# Reshaping a nanobody against a Bacteroidota response regulator

The target is a response regulator from a Bacteroidota bacterium.

Target sequence, possibly a single domain: MKIMIVDDNAGMREMIRDIACRTSDEVVECSDGGTAVTEFGRFRPDTVLMDIEMKGMDGFTAAGHITNIDPAARIIFVTSHNTSAFRTKAKLLHVTGFVCKDRLSDLLTLLERTPSSTPSSEEERS

Starting nanobody, numbered sequentially along the chain: QVQLQESGGGLVQAGGSLRLSCAASGNILSLGTNGWYRQAPGKEREFVAAIGRRGSTYYADSVKGRFTISRDNAKNTVYLQMNSLKPEDTAVYYCASIRNGYWGQGTQVTVSS

The predicted pose of the binder on its target:
Amino acid sequence: MKIMIVDDNAGMREMIRDIACRTSDEVVECSDGGTAVTEFGRFRPDTVLMDIEMKGMDGFTAAGHITNIDPAARIIFVTSHNTSAFRTKAKLLHVTGFVCKDRLSDLLTLLERTPSSTPSSEEERS
Amino acid sequence: QVQLQESGGGLVQAGGSLRLSCAASGNILSLGTNGWYRQAPGKEREFVAAIGRRGSTYYADSVKGRFTISRDNAKNTVYLQMNSLKPEDTAVYYCASIRNGYWGQGTQVTVSS
Repeated sequence: MKIMIVDDNAGMREMIRDIACRTSDEVVECSDGGTAVTEFGRFRPDTVLMDIEMKGMDGFTAAGHITNIDPAARIIFVTSHNTSAFRTKAKLLHVTGFVCKDRLSDLLTLLERTPSSTPSSEEERS
Repeated sequence: QVQLQESGGGLVQAGGSLRLSCAASGNILSLGTNGWYRQAPGKEREFVAAIGRRGSTYYADSVKGRFTISRDNAKNTVYLQMNSLKPEDTAVYYCASIRNGYWGQGTQVTVSS
């Protein structure tokens, strides 16, 4: 899967990448919304994991631009602020999902993924 | 196979403290982001805290200021210091490597009023 991670905090990008991404994925990280819009056109990710509150171009504005480039773009907001205003605005943009940073495991569900490995008793033999 | 084992749970009065430990059978840094989750009877498992490979931390709003996650890489152990405990904190607490699907067996924390 091609995944774009957009967040101005490098530590948070590391946690999102570690939880949501697999070694077989192509991953691009962006530290701001403007770069995300530019890289979207070049990279054409299958999914964009987008922070909302960033300096310069915020995640709502970046999502609007990305949707204008590709109306079928899959955008999941990943934010620390779970306000009704943010959820309402996300719904108006018809984004794929909205995940709070305290529930990053919800990204696995929205990406239709299971944990990257399991104990050998189920799927792995050696 | 990396195994995770929680310890330190028990019965405590409201306002009290507990320190949970999560020992890994292998190199804990190879497991990526480590987290604590909890599940109360009849509820879905919920996030509590996470610590990244480089020490970044993140907390659920319900525990901010009361709980502290930390890691001792030399001991391959993740800790959860729980202060100012409330009856609502009563749950089975699980240590996890979410990415790898490794979960501990859980440790019961019971906070009496």

All structures and binding changes described here are computational predictions rather than experimental observations.

## Round 1: Ile98Tyr/Tyr102Gly

If Ile98Tyr/Tyr102Gly were made in CDR3, binding would probably be severely compromised. Binder Ile98 rests against target Ile19, while Tyr102 only grazes target Ser117 and Thr118. The variant cannot be placed reliably. Tyrosine may crowd an aliphatic contact, or glycine may loosen the loop.

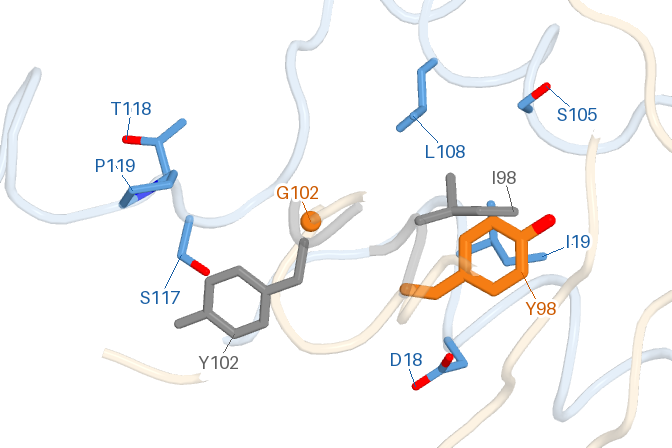
Ile98Tyr/Tyr102Gly overlaid on the parent pose near target Ile19 and Ser117, with old side chains gray, new ones orange and target residues blue. These views use one predicted model apiece and draw its polar contacts as dashes; the text goes by what most predictions agree on, which may be fewer bonds.

## Round 2: Ser56Arg/Tyr58Pro

Here we examine Ser56Arg/Tyr58Pro in CDR2. Predicted binding is greatly diminished. Ser56 hardly reaches the target, but Tyr58 lies against target Met12, Met15 and Lys101. No dependable pose emerges; proline removes that aromatic surface and could distort the backbone, although arginine may share responsibility.

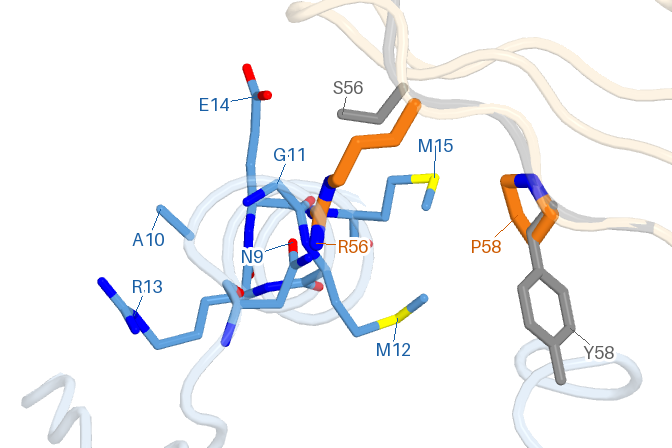
Ser56Arg/Tyr58Pro overlaid on the parent pose near target Gly11, Met12 and Met15.

## Round 3: Thr33Ile/Ser56Asn

Within the binder, Thr33Ile/Ser56Asn sharply decreases predicted affinity. CDR1's Thr33 touches target Met15 and Ile19 and hydrogen-bonds to Asp18. Isoleucine keeps the branching but lacks the hydroxyl, a plausible cost, though the new pose is uncertain and Asn56 is not tested separately.

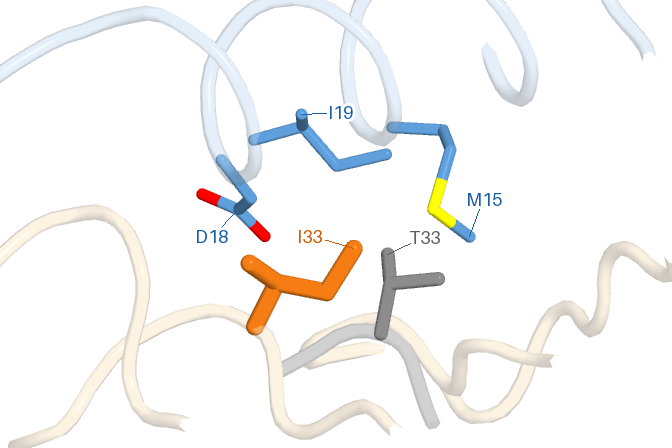
Thr33Ile beside target Met15, Asp18 and Ile19.

## Round 4: Tyr58Gln/Arg99Asn

With Tyr58Gln/Arg99Asn, binding would probably suffer badly. The binder gives up both the Tyr58 ring and CDR3's Arg99, which lies along target Asp18 and Ile19 and hydrogen-bonds to the Asp18 backbone. Either loss could explain why no convincing complex forms.

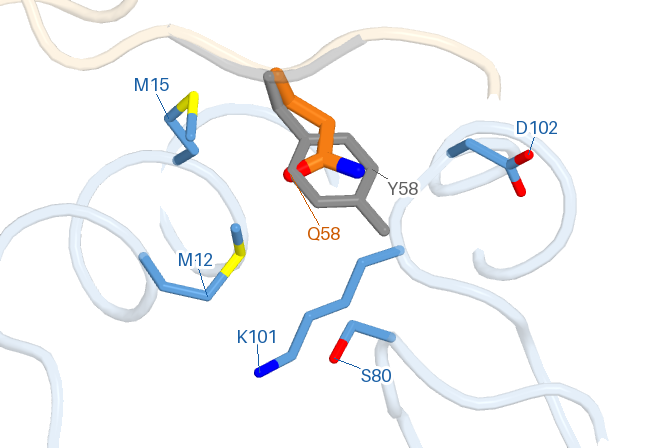
Tyr58Gln overlaid on the parent pose near target Met12, Met15 and Lys101.

## Round 5: Gly32Ala/Arg53Tyr

Next comes Gly32Ala/Arg53Tyr. Modelled binding is diminished. Binder position 32 only brushes target Asp18 before and after, whereas CDR2's Arg53 trades its salt bridge with Asp18 for simple tyrosine packing. Losing the charge pair is the likelier cause.

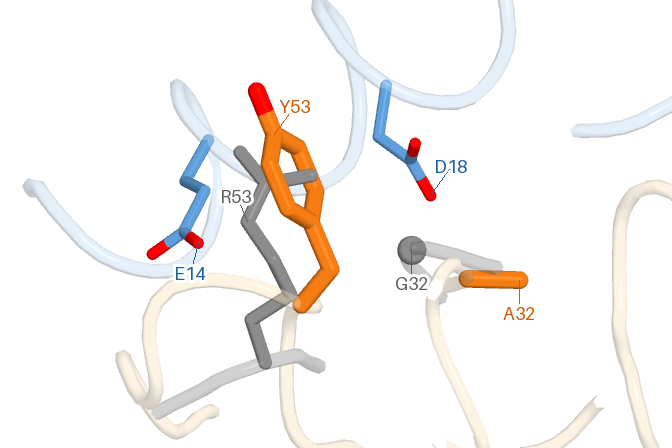
Gly32Ala/Arg53Tyr beside target Glu14 and Asp18.

## Round 6: Thr33Lys/Asn100Leu

The Thr33Lys/Asn100Leu pair greatly lowers expected affinity, leaving no trustworthy pose. Lysine may be too long for threonine's place beside target Met15 and Asp18. In CDR3, leucine cannot reproduce Asn100's side-chain hydrogen bond to target Ser116.

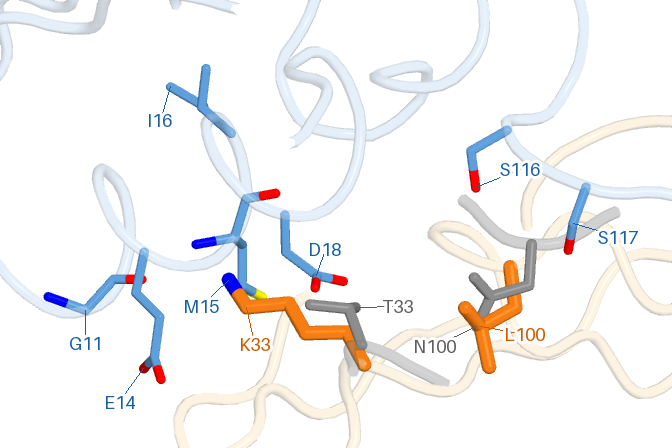
Thr33Lys/Asn100Leu overlaid on the parent pose near target Met15, Asp18 and Ser116.

## Round 7: Ser56Tyr

If Ser56Tyr were made, binding would probably improve. Where serine merely skims target Gly11 and Met15, tyrosine packs against both, plus Asn9 and Met12, and the pose adjusts. The longer side chain apparently reaches surface that serine leaves unused at the start of this helix. This becomes the parent sequence.

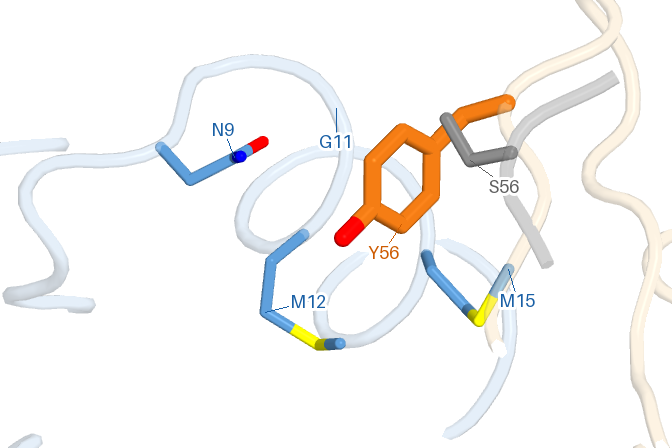
Ser56Tyr beside target Asn9, Gly11, Met12 and Met15.

## Round 8: Arg99Phe/Gly101Ser

Here the pair is Arg99Phe/Gly101Ser. Computed binding falls steeply. In the parent sequence, Arg99 hydrogen-bonds to the target backbone at Asp18 and Cys21, while Gly101 scarcely meets target Pro115. Phenylalanine would relieve possible repulsion from target Arg22 but cannot donate those bonds, which may explain the unresolved pose.

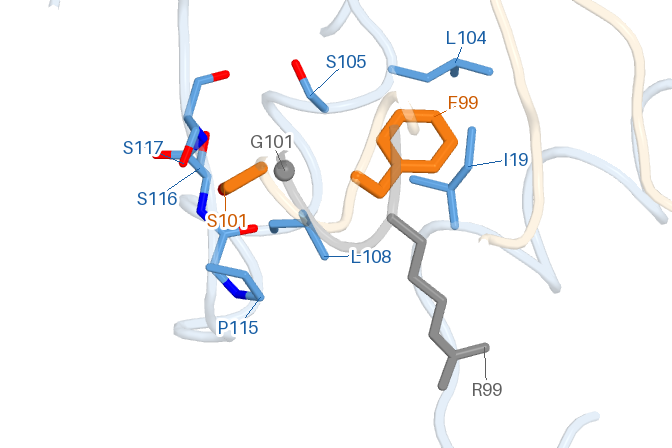
Arg99Phe/Gly101Ser overlaid on the parent pose near target Ile19, Leu108 and Pro115.

## Round 9: Tyr56Phe/Arg99Tyr

Within the binder, Tyr56Phe/Arg99Tyr strongly decreases predicted affinity, and placement becomes unreliable. Phenylalanine retains the ring that covers target Gly11 and Met12, so suspicion falls mainly on losing Arg99's bonds to the target backbone, though neither replacement is isolated.

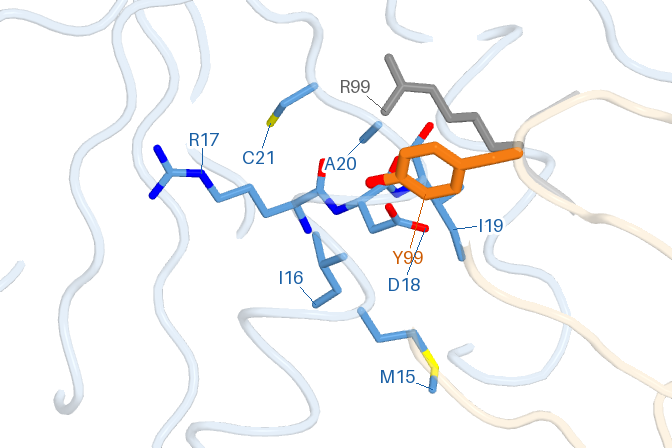
Arg99Tyr overlaid on the parent pose near target Asp18, Ile19 and Cys21.

## Round 10: Gly32Arg/Gly52Ser

With Gly32Arg/Gly52Ser, binding would probably be stronger. Both glycines make only glancing contact. Now Arg32 in CDR1 forms a salt bridge with target Asp18, and Ser52 in CDR2 hydrogen-bonds to target Glu14 and leans on Met15. The pose shifts and binder Arg53 loses its own bridge to Asp18, but the gains seem to outweigh this. Both replacements are carried forward.

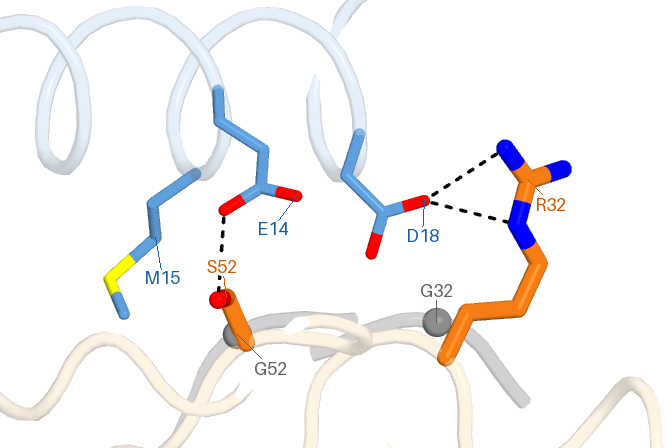
Gly32Arg/Gly52Ser near target Glu14, Met15 and Asp18, with the old binder overlaid on the new pose.

## Round 11: Ile28Val/Tyr102Leu

Now consider Ile28Val/Tyr102Leu. Predicted binding is essentially unaffected. Neither original residue holds a steady target contact; Val28 just grazes target Pro119, and Leu102 remains unengaged. The parent sequence stays as it is.

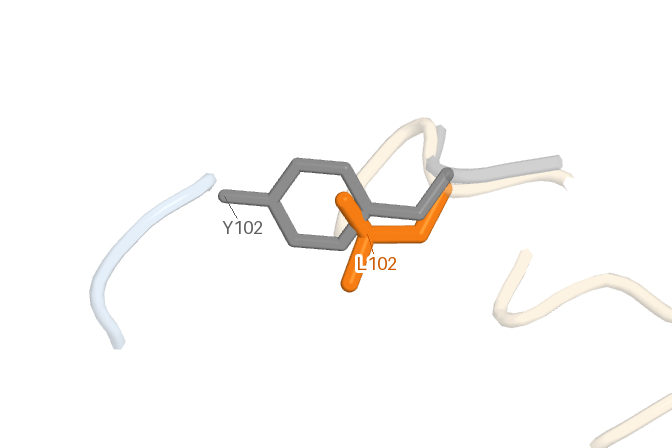
Tyr102Leu, with no target residue close enough to draw.

## Round 12: Tyr56Asn/Tyr102Leu

The Tyr56Asn/Tyr102Leu pair greatly increases predicted affinity. Asn56 gives up most of tyrosine's packing, keeps target Gly11 and adds a hydrogen bond to Glu14. As the binder resettles, Arg32 bonds to the backbone of target Cys21, while Ser52 and the Arg53 backbone engage Asp18. Arg54's salt bridge to Glu14 and Arg99's bond to the Asp18 backbone are lost.

Leu102 still makes no steady contact and was part of a neutral pair in round 11, which points toward Asn56 without proving that it acts alone. Both enter the parent sequence.

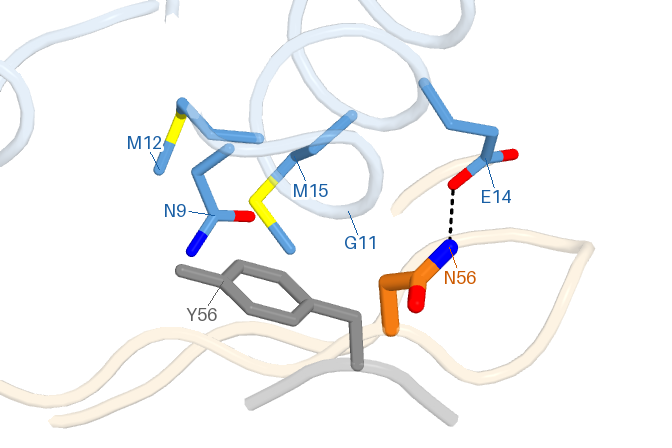
Tyr56Asn beside target Gly11, Met12, Glu14 and Met15.

## Round 13: Ser30Ala/Asn100Asp

If Ser30Ala/Asn100Asp were made, binding would probably be much weaker. Position 30 stays off the interface, while position 100 moves from brushing target Pro115 to lying against Ser116. Despite new contacts with target Glu14, the shifted pose costs Arg32 its Asp18 packing and Cys21 bond, and Thr33 its Ile19 contact. That loosening of CDR1 may be responsible.

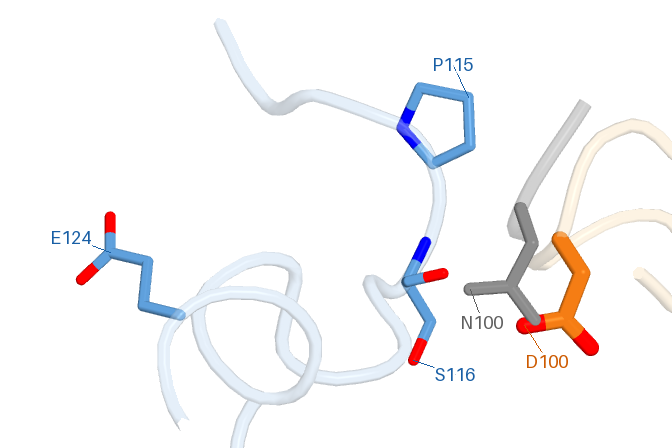
Asn100Asp near target Pro115, Ser116 and Glu124.

## Round 14: Arg32Gln/Tyr58Asp

Here we examine Arg32Gln/Tyr58Asp. Modelled binding is heavily diminished. Asp58 still touches target Met12 and Met15 and even forms a salt bridge with Lys101. However, Gln32 lacks arginine's bonds to the target backbone at Asp18 and Cys21, and binder Thr33 and Arg99 each lose a hydrogen bond as the pose moves. The new contacts apparently cannot compensate.

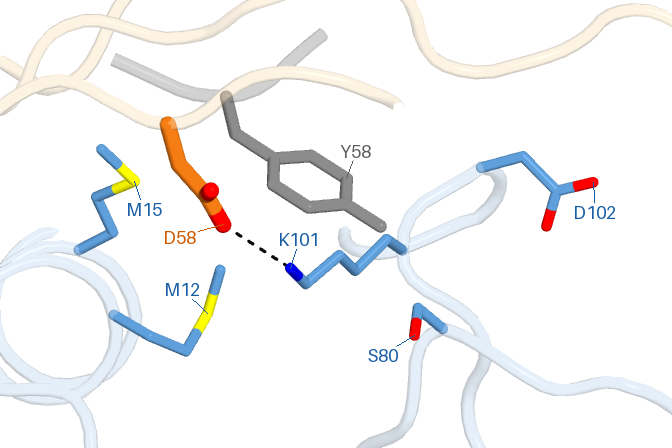
Tyr58Asp beside target Met12, Met15 and Lys101.

## Round 15: Leu102Ser

Within the binder, Leu102Ser alone sharply decreases computed affinity. Neither side chain contacts the target steadily, so direct contacts do not explain this. The pose shifts, and Arg32's bond to target Cys21 and Ser52's packing against Asp18 disappear. Perhaps a bulky residue, leucine or tyrosine, supports CDR3's shape.

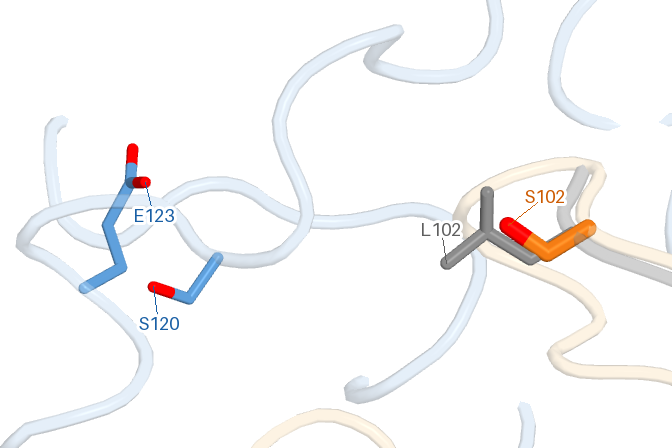
Leu102Ser with target Ser120 and Glu123.

## Round 16: Arg54Lys

If Arg54Lys were made in CDR2, binding would probably be about the same. Both residues lie against target Glu14, suggesting that either long, positive side chain serves. The parent sequence keeps arginine.

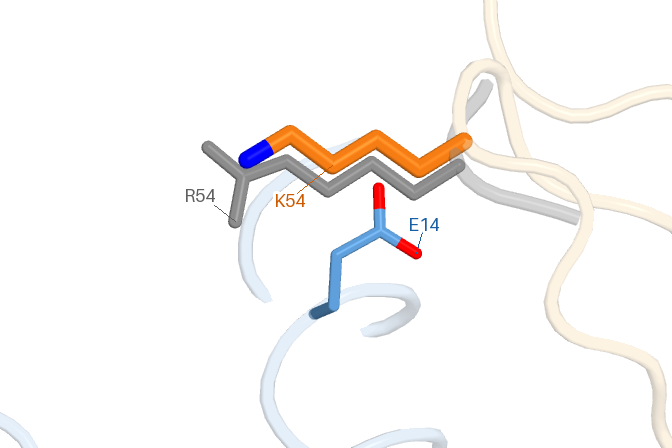
Arg54Lys beside target Glu14.

## Round 17: Ser52Arg

Here the replacement is Ser52Arg. Expected binding drops drastically. Ser52 sits against target Met15 and Asp18 while hydrogen-bonding to Glu14. Arginine yields no credible pose and is probably too large for a site that accommodates glycine or serine.

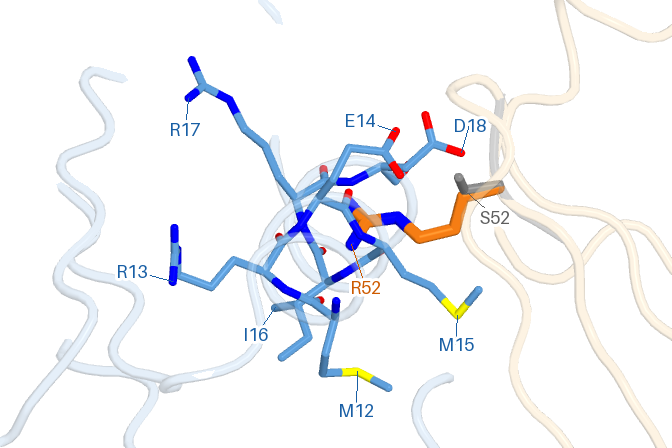
Ser52Arg overlaid on the parent pose near target Glu14, Met15 and Asp18.

## Round 18: Arg53Asn/Arg99Ser

The Arg53Asn/Arg99Ser pair greatly reduces predicted affinity. In the parent sequence, Arg53 again forms a salt bridge with target Asp18, and Arg99 bonds to the target backbone at Ile19 and Cys21. Shorter, neutral residues presumably cannot sustain these interactions, although the variant's pose is too uncertain to tell.

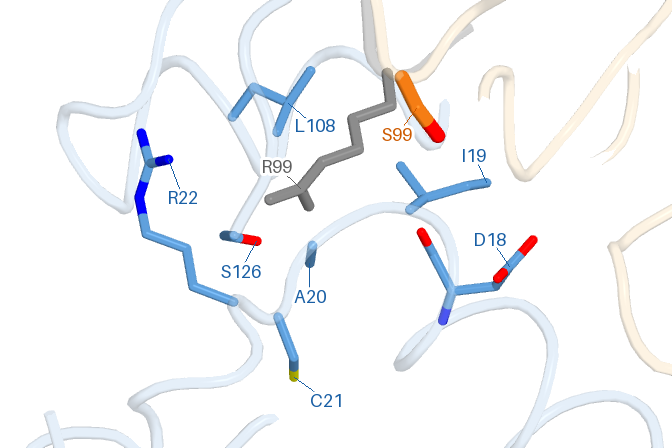
Arg99Ser overlaid on the parent pose near target Ile19, Cys21 and Arg22.

## What this target wants

The best design comes from round 12. It carries Gly32Arg/Gly52Ser/Ser56Asn/Tyr102Leu, has a confidently modelled interface and is predicted to bind far better than the starting nanobody.

Final sequence: QVQLQESGGGLVQAGGSLRLSCAASGNILSLRTNGWYRQAPGKEREFVAAISRRGNTYYADSVKGRFTISRDNAKNTVYLQMNSLKPEDTAVYYCASIRNGLWGQGTQVTVSS

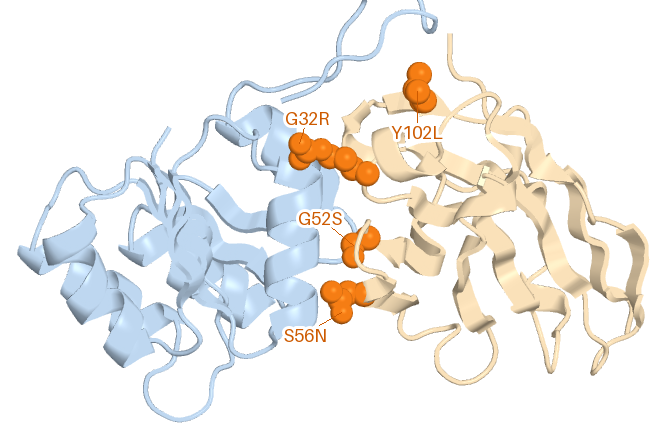
The final complex, with the target pale blue, the binder pale orange and side chains that differ from the start as orange spheres.

The predictions favor a binder that matches both the acidic and the hydrophobic residues of one target helix. Around target Asp18, they favor hydrogen-bond donors and positive charge: Arg32, Thr33 and Arg53. Target Glu14 is best served by compact, polar Ser52 and Asn56, with arginine or lysine at 54.

For packing, the favored design keeps Tyr58 over target Met12 and Met15, Ile98 against Ile19, and framework Phe47 against Asp102. Arg32 and Arg99 supply long donors that reach the target backbone at the helix's end, and leucine is preferred to serine at binder position 102 despite making no steady contact.

The predictions argue against a large residue at 52 and, less specifically because those replacements came in pairs, against disturbing Thr33, Tyr58, Ile98, Asn100 or the arginines at 32, 53 and 99. An extra contact at the edge seems a poor trade for a looser hold around target Asp18.